# An antibody Fv against the mite allergen Gly d 2.01

The binder covers a stretch of strand and the neighbouring loops on Gly d 2.01, a group 2 allergen of Glycyphagus domesticus. This surface mixes isoleucines, prolines and alanines with acidic side chains and accessible backbone. Every structure and binding effect described here is computed, not measured.

Target sequence: GKMNFTDCGHNEIKELSVSNCTGNYCVIHRGKPLTLDAKFDANQDTASVGLVLTAIIDGDIAIDIPGLETNACKLMKCPIRKGEHQELIYNIGEIPDATPEIKAKVKAQLIGEHGVLACGWVDGEVQE

Starting Fv: VH: EVTLKESGPALVKPTQTLTLTCTFSGFSLSVSDIGVGWIRQPPGKALEWLANIWPKDEKYYNPSLKNRLTISKDTSKNQVVLTMTNMDPVDTATYYCARVFRKTPFVWGQGTMVTVSS VL: DIQMTQSPSSLSASVGDRVTITCLASEDIKYKLAWYQQKPGKAPKLLIYAVAFRISGVPSRFSGSGSGTDYTLTISSLQPEDFATYYCQQGYRYPITFGGGTKVEIK

The two are predicted to dock like this:
């Protein structure tokens, strides 16, 4: 559902949705499917877009989430033009069994040729 | 920014007691999953865990050294102290303190070399 | 106590090589496995937490895998700055234990 995310860019993200979550806090269960849907306005012309998801534990331990698609052009249309309304839909599937049961801030970044295209984060946790 | 720094003597005689202080900044011992630990490394050898201390004063020691180790904290000074009795030349090592998340050292100090000899 | 057996103890490799280091636990450690890099005269640096979770800033050529008792660190294309000693560490039960280390040297 729709998340009350925190912007870490320049308000490019207009709406962020995470499957089976809503509001300010997302509880993710191992073995359940996870889908990310981000709607944003492009701040640059770029032919390539990278996706980075980072978990930040206890305020300062940053861990990159493994096994994810990093080429966002597979999840949205590229190239993009400044000012275009864009949507990224990522069906991540089930999270790995190795994923620790932790509370974290999860930061999602889209990175174009000229810098950060969009940035947002949500507090959450992983449960069984 | 999280930092930790070890301080103490560089040279200790056999049978003496070693006291090492870890001074840290950028965090406090107030979050239940965050602790401070000590790990040592003899020259050219593998890492050996010594002890962990947690905010509620829970303490865990390497059982092979348990009777020789004491760990304590001074939360007002952001310090953790390790005491190791009856030092022997085989205890010659670099001693590290580290910020520990659960049972994993995440952030390490630079280390301090302690030589045990006559 | 959980023993961590790391292999090989040393290896020689060329820039660009794929390098694989293994770590065997004496019992199931439930994915509580970390990997460290250590350069001479420096403190260990955490690379990977919980088998496969790379600390931010660690290059993507470092990857981890495994389950149960068997764990692997892979460097997909060795770079000059990767010549170091690597340690695995279990965080499942006290006492915390490390592998014996793997020294990676330039060929």
């Amino acid at each position: 559902g729709k998340m009350n995310f925190t912007d870490c860019g320049h308000n490019e993200i207009k709406e962020l949705s995470v499957s089976n979550c809503t509001g300010n806090y997302c509880v993710i269960h191992r073995g359940k499917p996870l889908t990310l849907d981000a709607k944003f306005d492009a701040n640059q012309d770029t032919a390539s877009v990278g996706l980075v998801l980072t978990a930040i534990i206890d305020g300062d331990i940053a861990i990159d989430i493994p096994g994810l698609e990093t080429n966002a052009c597979k999840l949205m249309k590229c190239p993009i033009r400044k000012g275009e309304h864009q949507e990224l839909i990522y069906n991540i599937g089930e999270i790995p069994d190795a994923t620790p049961e932790i509370k974290a801030k999860v930061k999602a970044q889209l990175i174009g040729e000229h810098g950060v295209l969009a940035c947002g984060w949500v507090d959450g946790e992983v449960q069984e | 920014e999280v930092t930790l720094k070890e301080s103490g003597p560089a040279l200790v005689k056999p049978t003496q007691t070693l006291t090492l202080t870890c001074t840290f900044s950028g965090f406090s011992l107030s979050v239940s999953d965050i602790g401070v630990g000590w790990i040592r490394q003899p020259p050219g050898k593998a890492l050996e865990w010594l002890a962990n201390i947690w905010p509620k004063d829970e303490k865990y020691y390497n059982p092979s050294l348990k009777n020789r180790l004491t760990i304590s904290k001074d939360t007002s000074k952001n310090q953790v102290v390790l005491t190791m009795t009856n030092m022997d030349p085989v205890d010659t090592a670099t001693y590290y303190c580290a910020r520990v998340f659960r049972k994993t050292p995440f952030v390490w100090g630079q280390g301090t070399m302690v030589t045990v000899s006559s | 106590d959980i023993q961590m057996t790391q292999s090989p103890s040393s290896l020689s490799a060329s820039v660009g090589d794929r390098v694989t280091i293994t770590c065997l636990a004496s019992e199931d450690i439930k994915y509580k496995l970390a990997w460290y890099q250590q350069k001479p005269g420096k403190a260990p640096k955490l690379l990977i937490y919980a088998v496969a979770f790379r600390i931010s800033g660690v290059p993507s050529r470092f990857s981890g895998s495994g389950s149960g008792t068997d764990y692997t660190l892979t460097i997909s294309s060795l770079q000059p700055e990767d010549f170091a000693t690597y340690y695995c560490q279990q965080g499942y039960r006290y006492p915390i234990t490390f592998g014996g280390g793997t020294k990676v040297e330039i060929k």

Numbering runs sequentially along each chain. Binder residues carry VH or VL, and all others belong to the target. Each variant is made from the parent sequence, the best design so far, and compared with it.

## VL CDR2 and the target's prolines

With VL F53K, the binder is predicted to bind far less tightly. The original ring lies against target I63, P66, T99 and P100, while the lysine variant has no reliable placement. A flexible, charged side chain probably suits this largely nonpolar patch poorly.

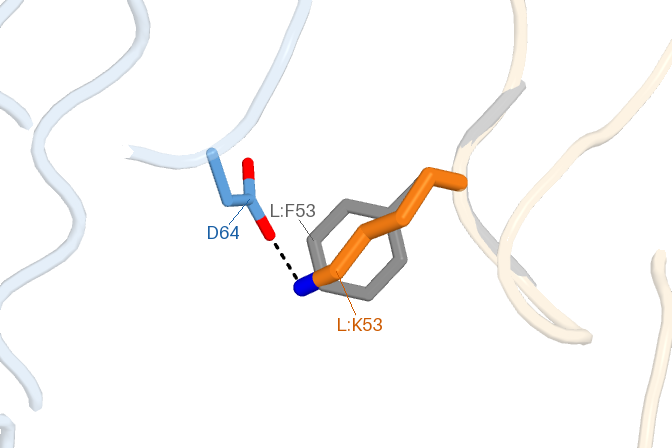
VL F53K near target D64, with the old binder overlaid on the new pose, the old side chain gray, the new one orange and the target blue. In every panel, a dashed line is a polar contact in that particular model; the discussion ignores those that don't recur across predictions.

Predicted affinity after VH W54G + VL F53Y + VL I55P stands far below that of the parent sequence. Beforehand, VH W54 has no steady contact and VL I55 only grazes target A62 and I63. Proline might distort the backbone hydrogen bonds on either side, but no dependable complex emerges to show it.

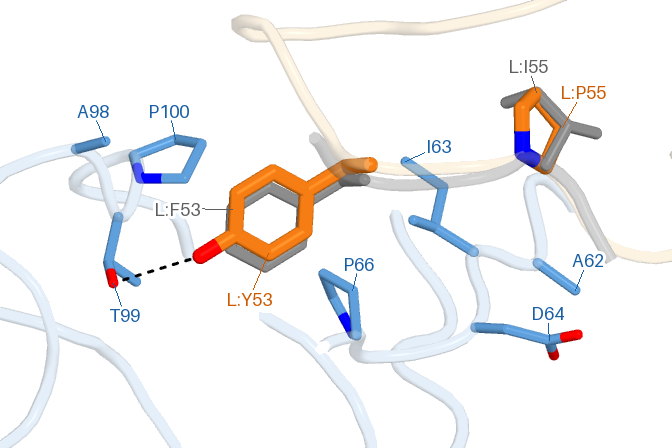
VL F53Y + VL I55P with target A62, I63, P66 and P100.

Computed affinity after VH V31Y + VH D33Y + VL F53Y + VL S56Y: greatly reduced. Both original VH residues skim target D58, and VL S56 hydrogen-bonds to A62 and D64. The tyrosines may crowd these sites, though their contacts are unresolved.

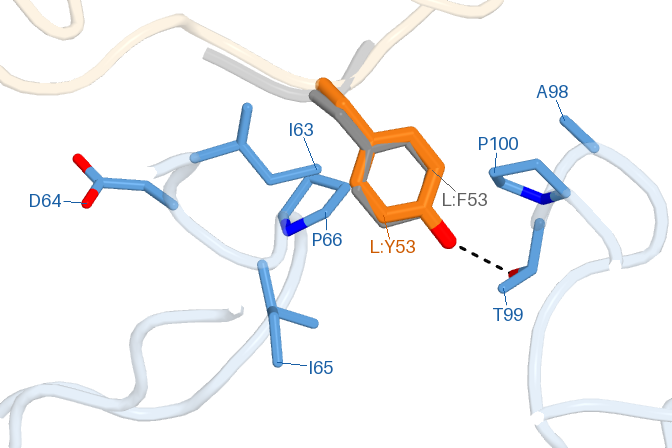
VL F53Y among target I63, P66, T99 and P100.

## VH CDR3 and the surrounding loops

VH F101Y + VH F106L + VL R54V probably makes the modelled binder less potent than the parent sequence. VH Y101 keeps target D58 and gains a hydrogen bond to the K103 backbone, but leaves I57, I61 and I102. VH position 106 trades I61 for D58, while VL V54 preserves the backbone bond to D64. Lost hydrophobic packing may outweigh the new polar contacts.

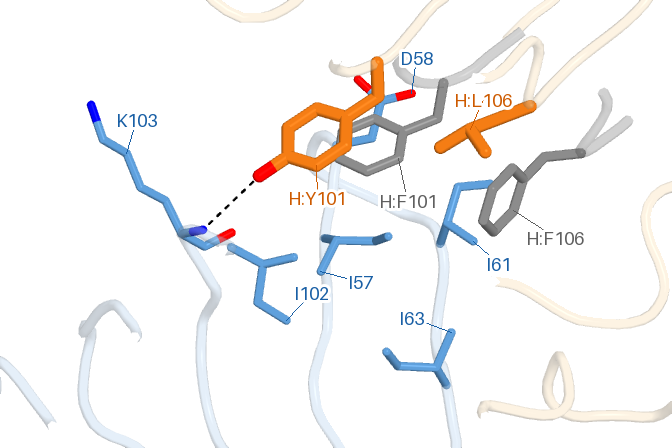
VH F101Y + VH F106L with target I57, D58, I61, I102 and K103.

With VH F101L + VH R102L + VL V51A + VL I55Q, the binder is expected to hold the target far less tightly. In the parent, VH F101 meets the isoleucines, VH R102 bonds to the target E101 backbone, and VL V51 touches A98. The variant cannot be placed with confidence, leaving the cause open.

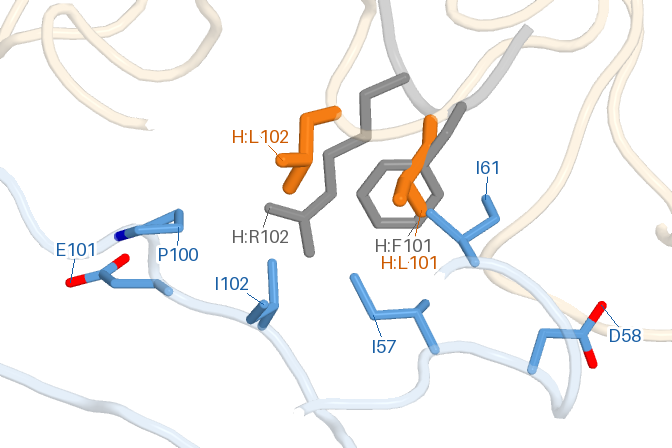
VH F101L + VH R102L near target I57, I61, E101 and I102.

Modelled affinity after VH D33K + VL Y31W + VL V51W + VL S56Y probably stands below the parent's. VH K33 forms no salt bridge with target D58, and both tryptophans rest on A98, with the D97 contact lost. VL Y56 reaches T54 and keeps its backbone pairing with A62, but gives up serine's other hydrogen bonds, a plausible cost.

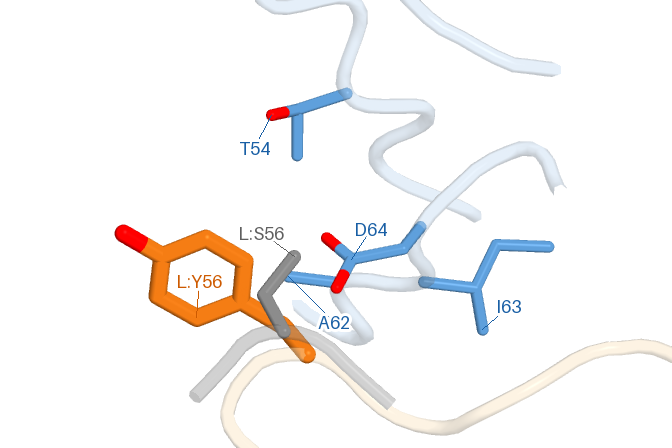
VL S56Y beside target T54, A62, I63 and D64.

Predicted affinity after VH W54Y + VH R102S + VL Y31N: sharply reduced. The replacements remove the arginine that bonds to target E101 and the ring that covers D97 and A98. Without a trustworthy complex, the contacts cannot explain the drop.

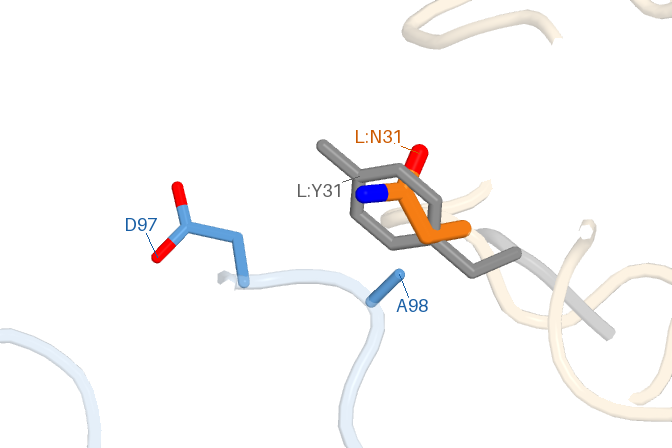
VL Y31N beside target D97 and A98.

VH R102L + VH P105A + VL V51A is predicted to render the binder less potent than the parent sequence. Alanine offers target A98 less surface than VL V51 does. VH P105 has no steady contact but may shape its loop. The new binding geometry is uncertain.

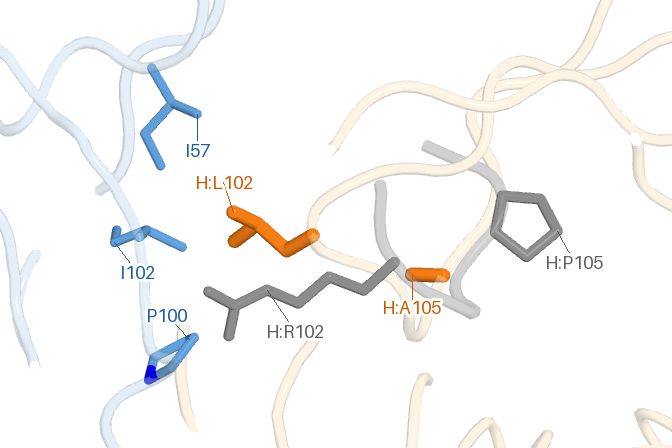
VH R102L + VH P105A near target I57, P100 and I102, with the old binder overlaid on the new pose.

With VH F101L + VH R102L + VL V51A + VL I55L, the modelled binder binds far less tightly and finds no convincing position. Leucine at VL 55, beside target A62 and I63, fares like glutamine in the same company. Either the shared replacements or the loss of isoleucine could be responsible.

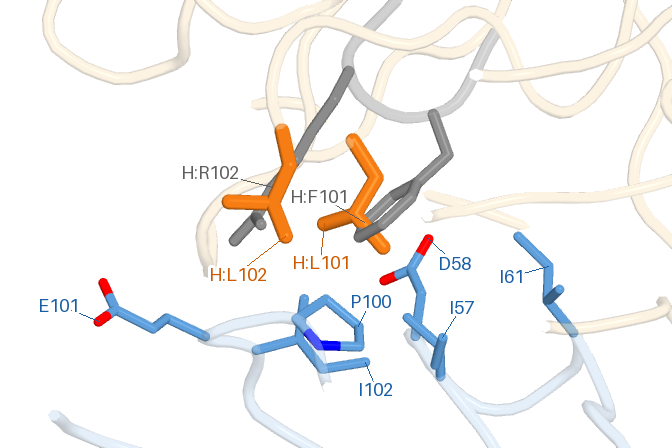
VH F101L + VH R102L with target I57, D58, E101 and I102.

## The target's aspartates and the nonpolar patch

Computed affinity after VH R99H + VL Y31M + VL R54S stands far below the parent's. VH R99 forms a salt bridge with target D60 that a mostly neutral histidine is unlikely to match. The other replaced residues meet D97, A98 and the D64 backbone, and no reliable structure separates the effects.

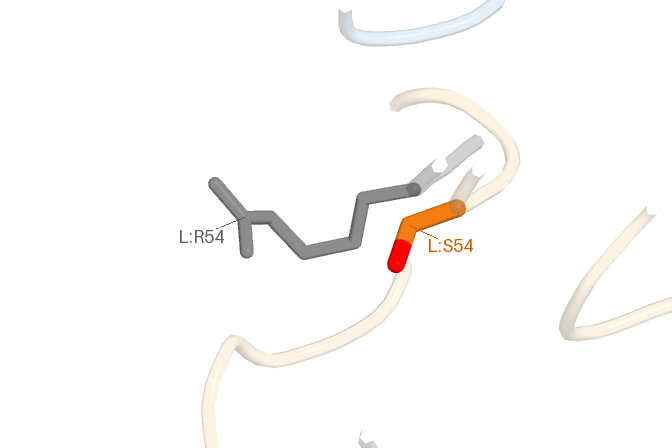
VL R54S, with no target residue close enough to draw.

Predicted affinity after VH L29R + VH F101L + VH K103N + VL F53Y: greatly improved. Where VH L29 had no steady contact, arginine forms a salt bridge with target D58 and a hydrogen bond to its backbone, and VH R99 gains the same interactions. VH L101 retains I57 and I102, VH N103 makes no lasting contact, and VL Y53 exchanges T99 for I65. Charge pairing at D58 is a likely contributor, though it is not isolated. This variant becomes the parent sequence.

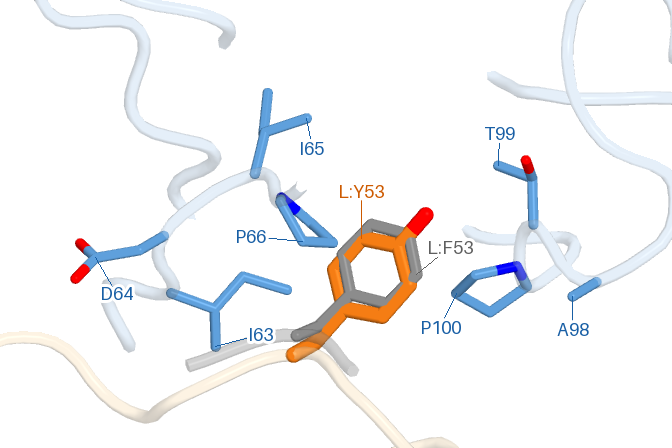
VL F53Y with target I63, I65, P66 and P100.

VL Y53F may render the binder slightly more potent in the prediction. The restored phenylalanine trades target I65 for T99, while VL Y31 regains D97, VL V51 regains A98 and VL Y49 picks up I63. The surrounding loops seem to settle a little better without the hydroxyl. The reversion is carried forward.

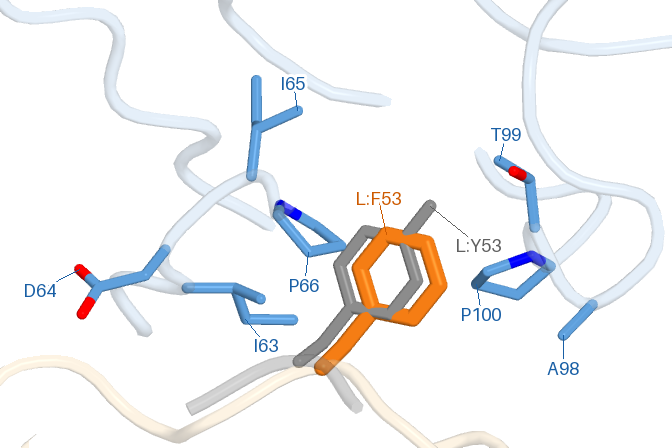
VL Y53F with target I63, I65, A98 and T99.

With VH R29Y + VH V107M + VL Y31L + VL A50F, the binder is computed to bind far less tightly. Tyrosine cannot replace the salt bridge from VH R29 to target D58, and phenylalanine may not fit where VL A50 meets P100. Both are inferences, since the variant has no credible placement.

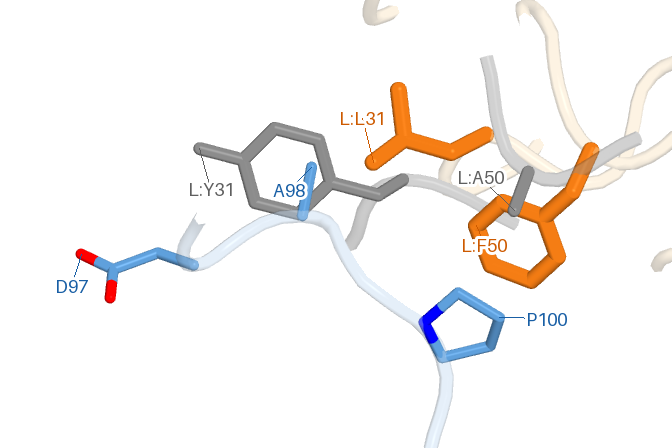
VL Y31L + VL A50F near target D97, A98 and P100.

Expected affinity after VH R99E + VH V107W + VL Y49V stands far below the parent's. Glutamate puts negative charge where VH R99 pairs with target D58 and D60, so repulsion is plausible. The VL ring against I63 and P100 also goes. The new contacts remain undefined.

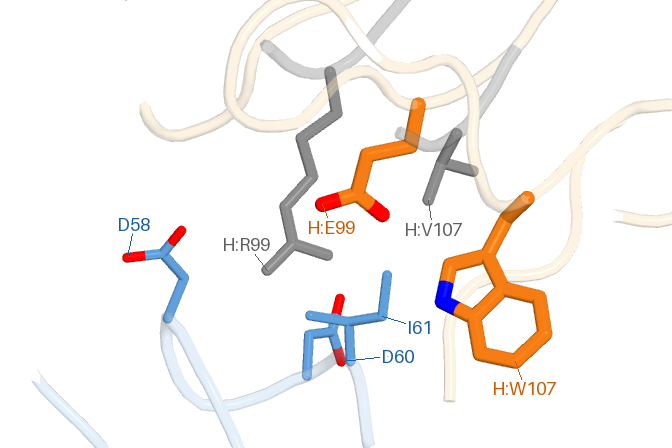
VH R99E + VH V107W near target D58, D60 and I61.

## Along the target loop from P96 to I102 and the adjacent strand

Computed affinity after VH R102S: essentially unchanged. Serine loses the hydrogen bond to the target E101 backbone and only brushes I102, while VL Y49 gains I102 and VH F106 gains I63. This arginine seems dispensable here, but the parent sequence keeps it.

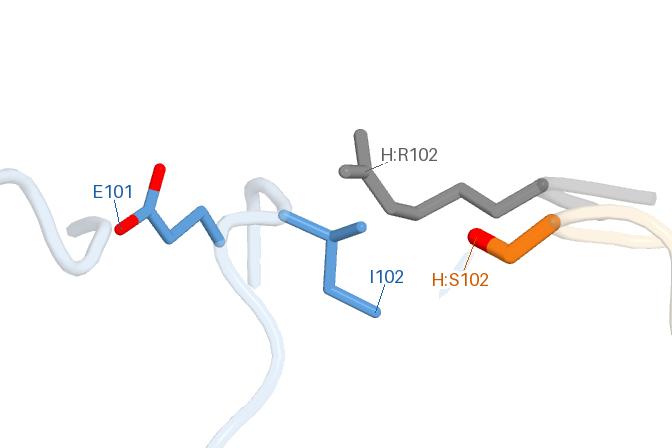
VH R102S beside target E101 and I102.

VH W54G + VL A52I + VL F53Y is predicted to make the binder more potent than the parent sequence. VL A52 hardly reaches target P66, whereas isoleucine nestles against P66, P96 and A98. VL Y53 keeps the ring's contacts and adds a hydrogen bond to T99, and VL R54 gains a salt bridge with D64. VH position 54 has no steady contact either way. Fuller nonpolar packing may explain the gain, although the replacements are tested together. All three are carried forward.

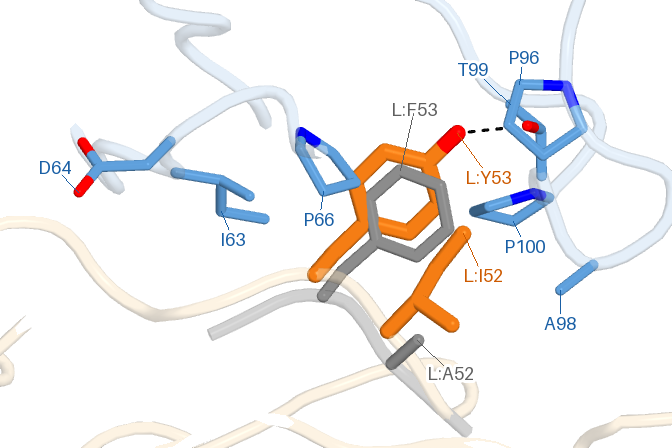
VL A52I + VL F53Y with target P66, P96, A98 and T99.

With VL R54V, the modelled binder holds the target about as tightly. The salt bridge to target D64 disappears but the backbone hydrogen bond survives, suggesting that the main chain matters more here. The parent sequence stays as it is.

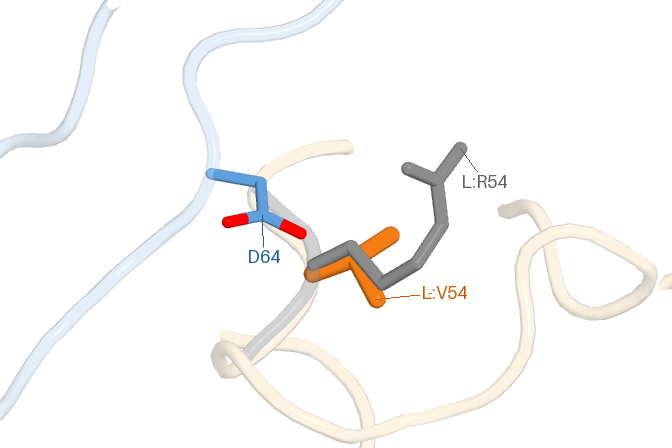
VL R54V beside target D64.

Predicted affinity after VL Y31F + VL Y49K + VL A50M + VL S56W stands far below the parent's. Lysine brings charge to a site facing target I63 and P100, methionine adds bulk by P100, and tryptophan removes the small hydroxyl beside A62, I63 and D64. Any of these could hurt, and no dependable complex distinguishes them.

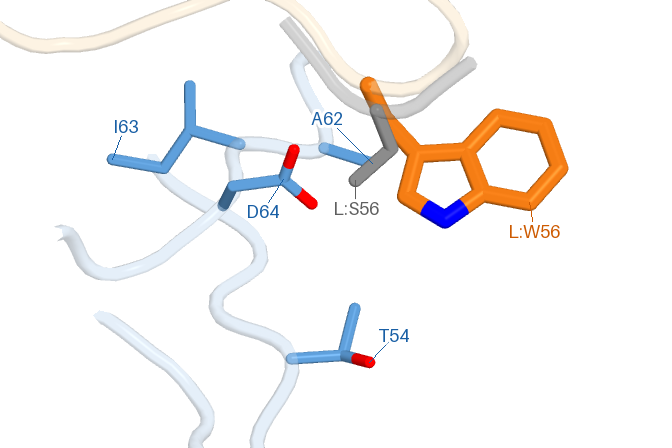
VL S56W with target T54, A62, I63 and D64.

Modelled affinity after VH L101F: about the same. Phenylalanine keeps target I57 and D58 and adds I102, while some VL contacts with I63 and A98 lapse. Either hydrophobic side chain appears adequate, and leucine remains.

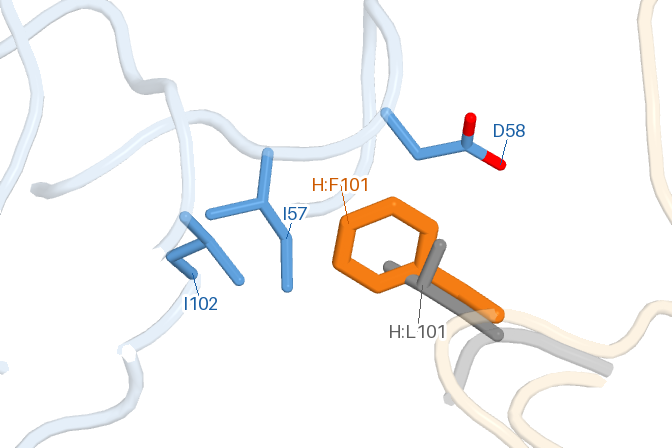
VH L101F near target I57, D58 and I102.

## The whole interface

The best design carries VH L29R + VH W54G + VH F101L + VH K103N + VL A52I + VL F53Y. It is predicted to bind far better than the starting Fv, with a confidently modelled interface.

Final Fv: VH: EVTLKESGPALVKPTQTLTLTCTFSGFSRSVSDIGVGWIRQPPGKALEWLANIGPKDEKYYNPSLKNRLTISKDTSKNQVVLTMTNMDPVDTATYYCARVLRNTPFVWGQGTMVTVSS VL: DIQMTQSPSSLSASVGDRVTITCLASEDIKYKLAWYQQKPGKAPKLLIYAVIYRISGVPSRFSGSGSGTDYTLTISSLQPEDFATYYCQQGYRYPITFGGGTKVEIK

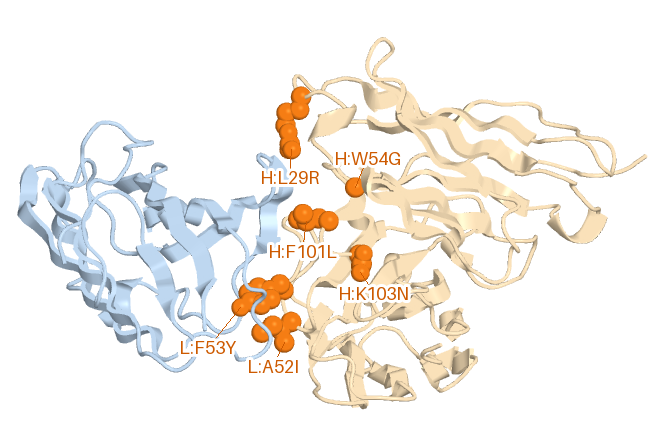
The final complex, with the target pale blue, the binder pale orange and side chains that differ from the start as orange spheres.

The predictions favor arginines at VH 29 and VH 99, both facing target D58 and the latter also D60. Beside them, the target's isoleucines suit leucine or phenylalanine at VH 101 and phenylalanine at VH 106.

Around target P66 and P96 to P100, they favor isoleucine at VL 52 and phenylalanine or tyrosine at VL 53, with VL Y31, VL Y49 and the small VL A50 retained. Along the strand, VL 54 bonds through its backbone and accepts arginine or valine, while serine at VL 56 supplies both backbone and side-chain hydrogen bonds.

The clearest thing to avoid is lysine at VL 53. On the weaker evidence of combined replacements, the predictions also disfavor losing either arginine at target D58, removing the rings at VL 31 and VL 49, and placing bulky side chains at VL 50 or VL 56.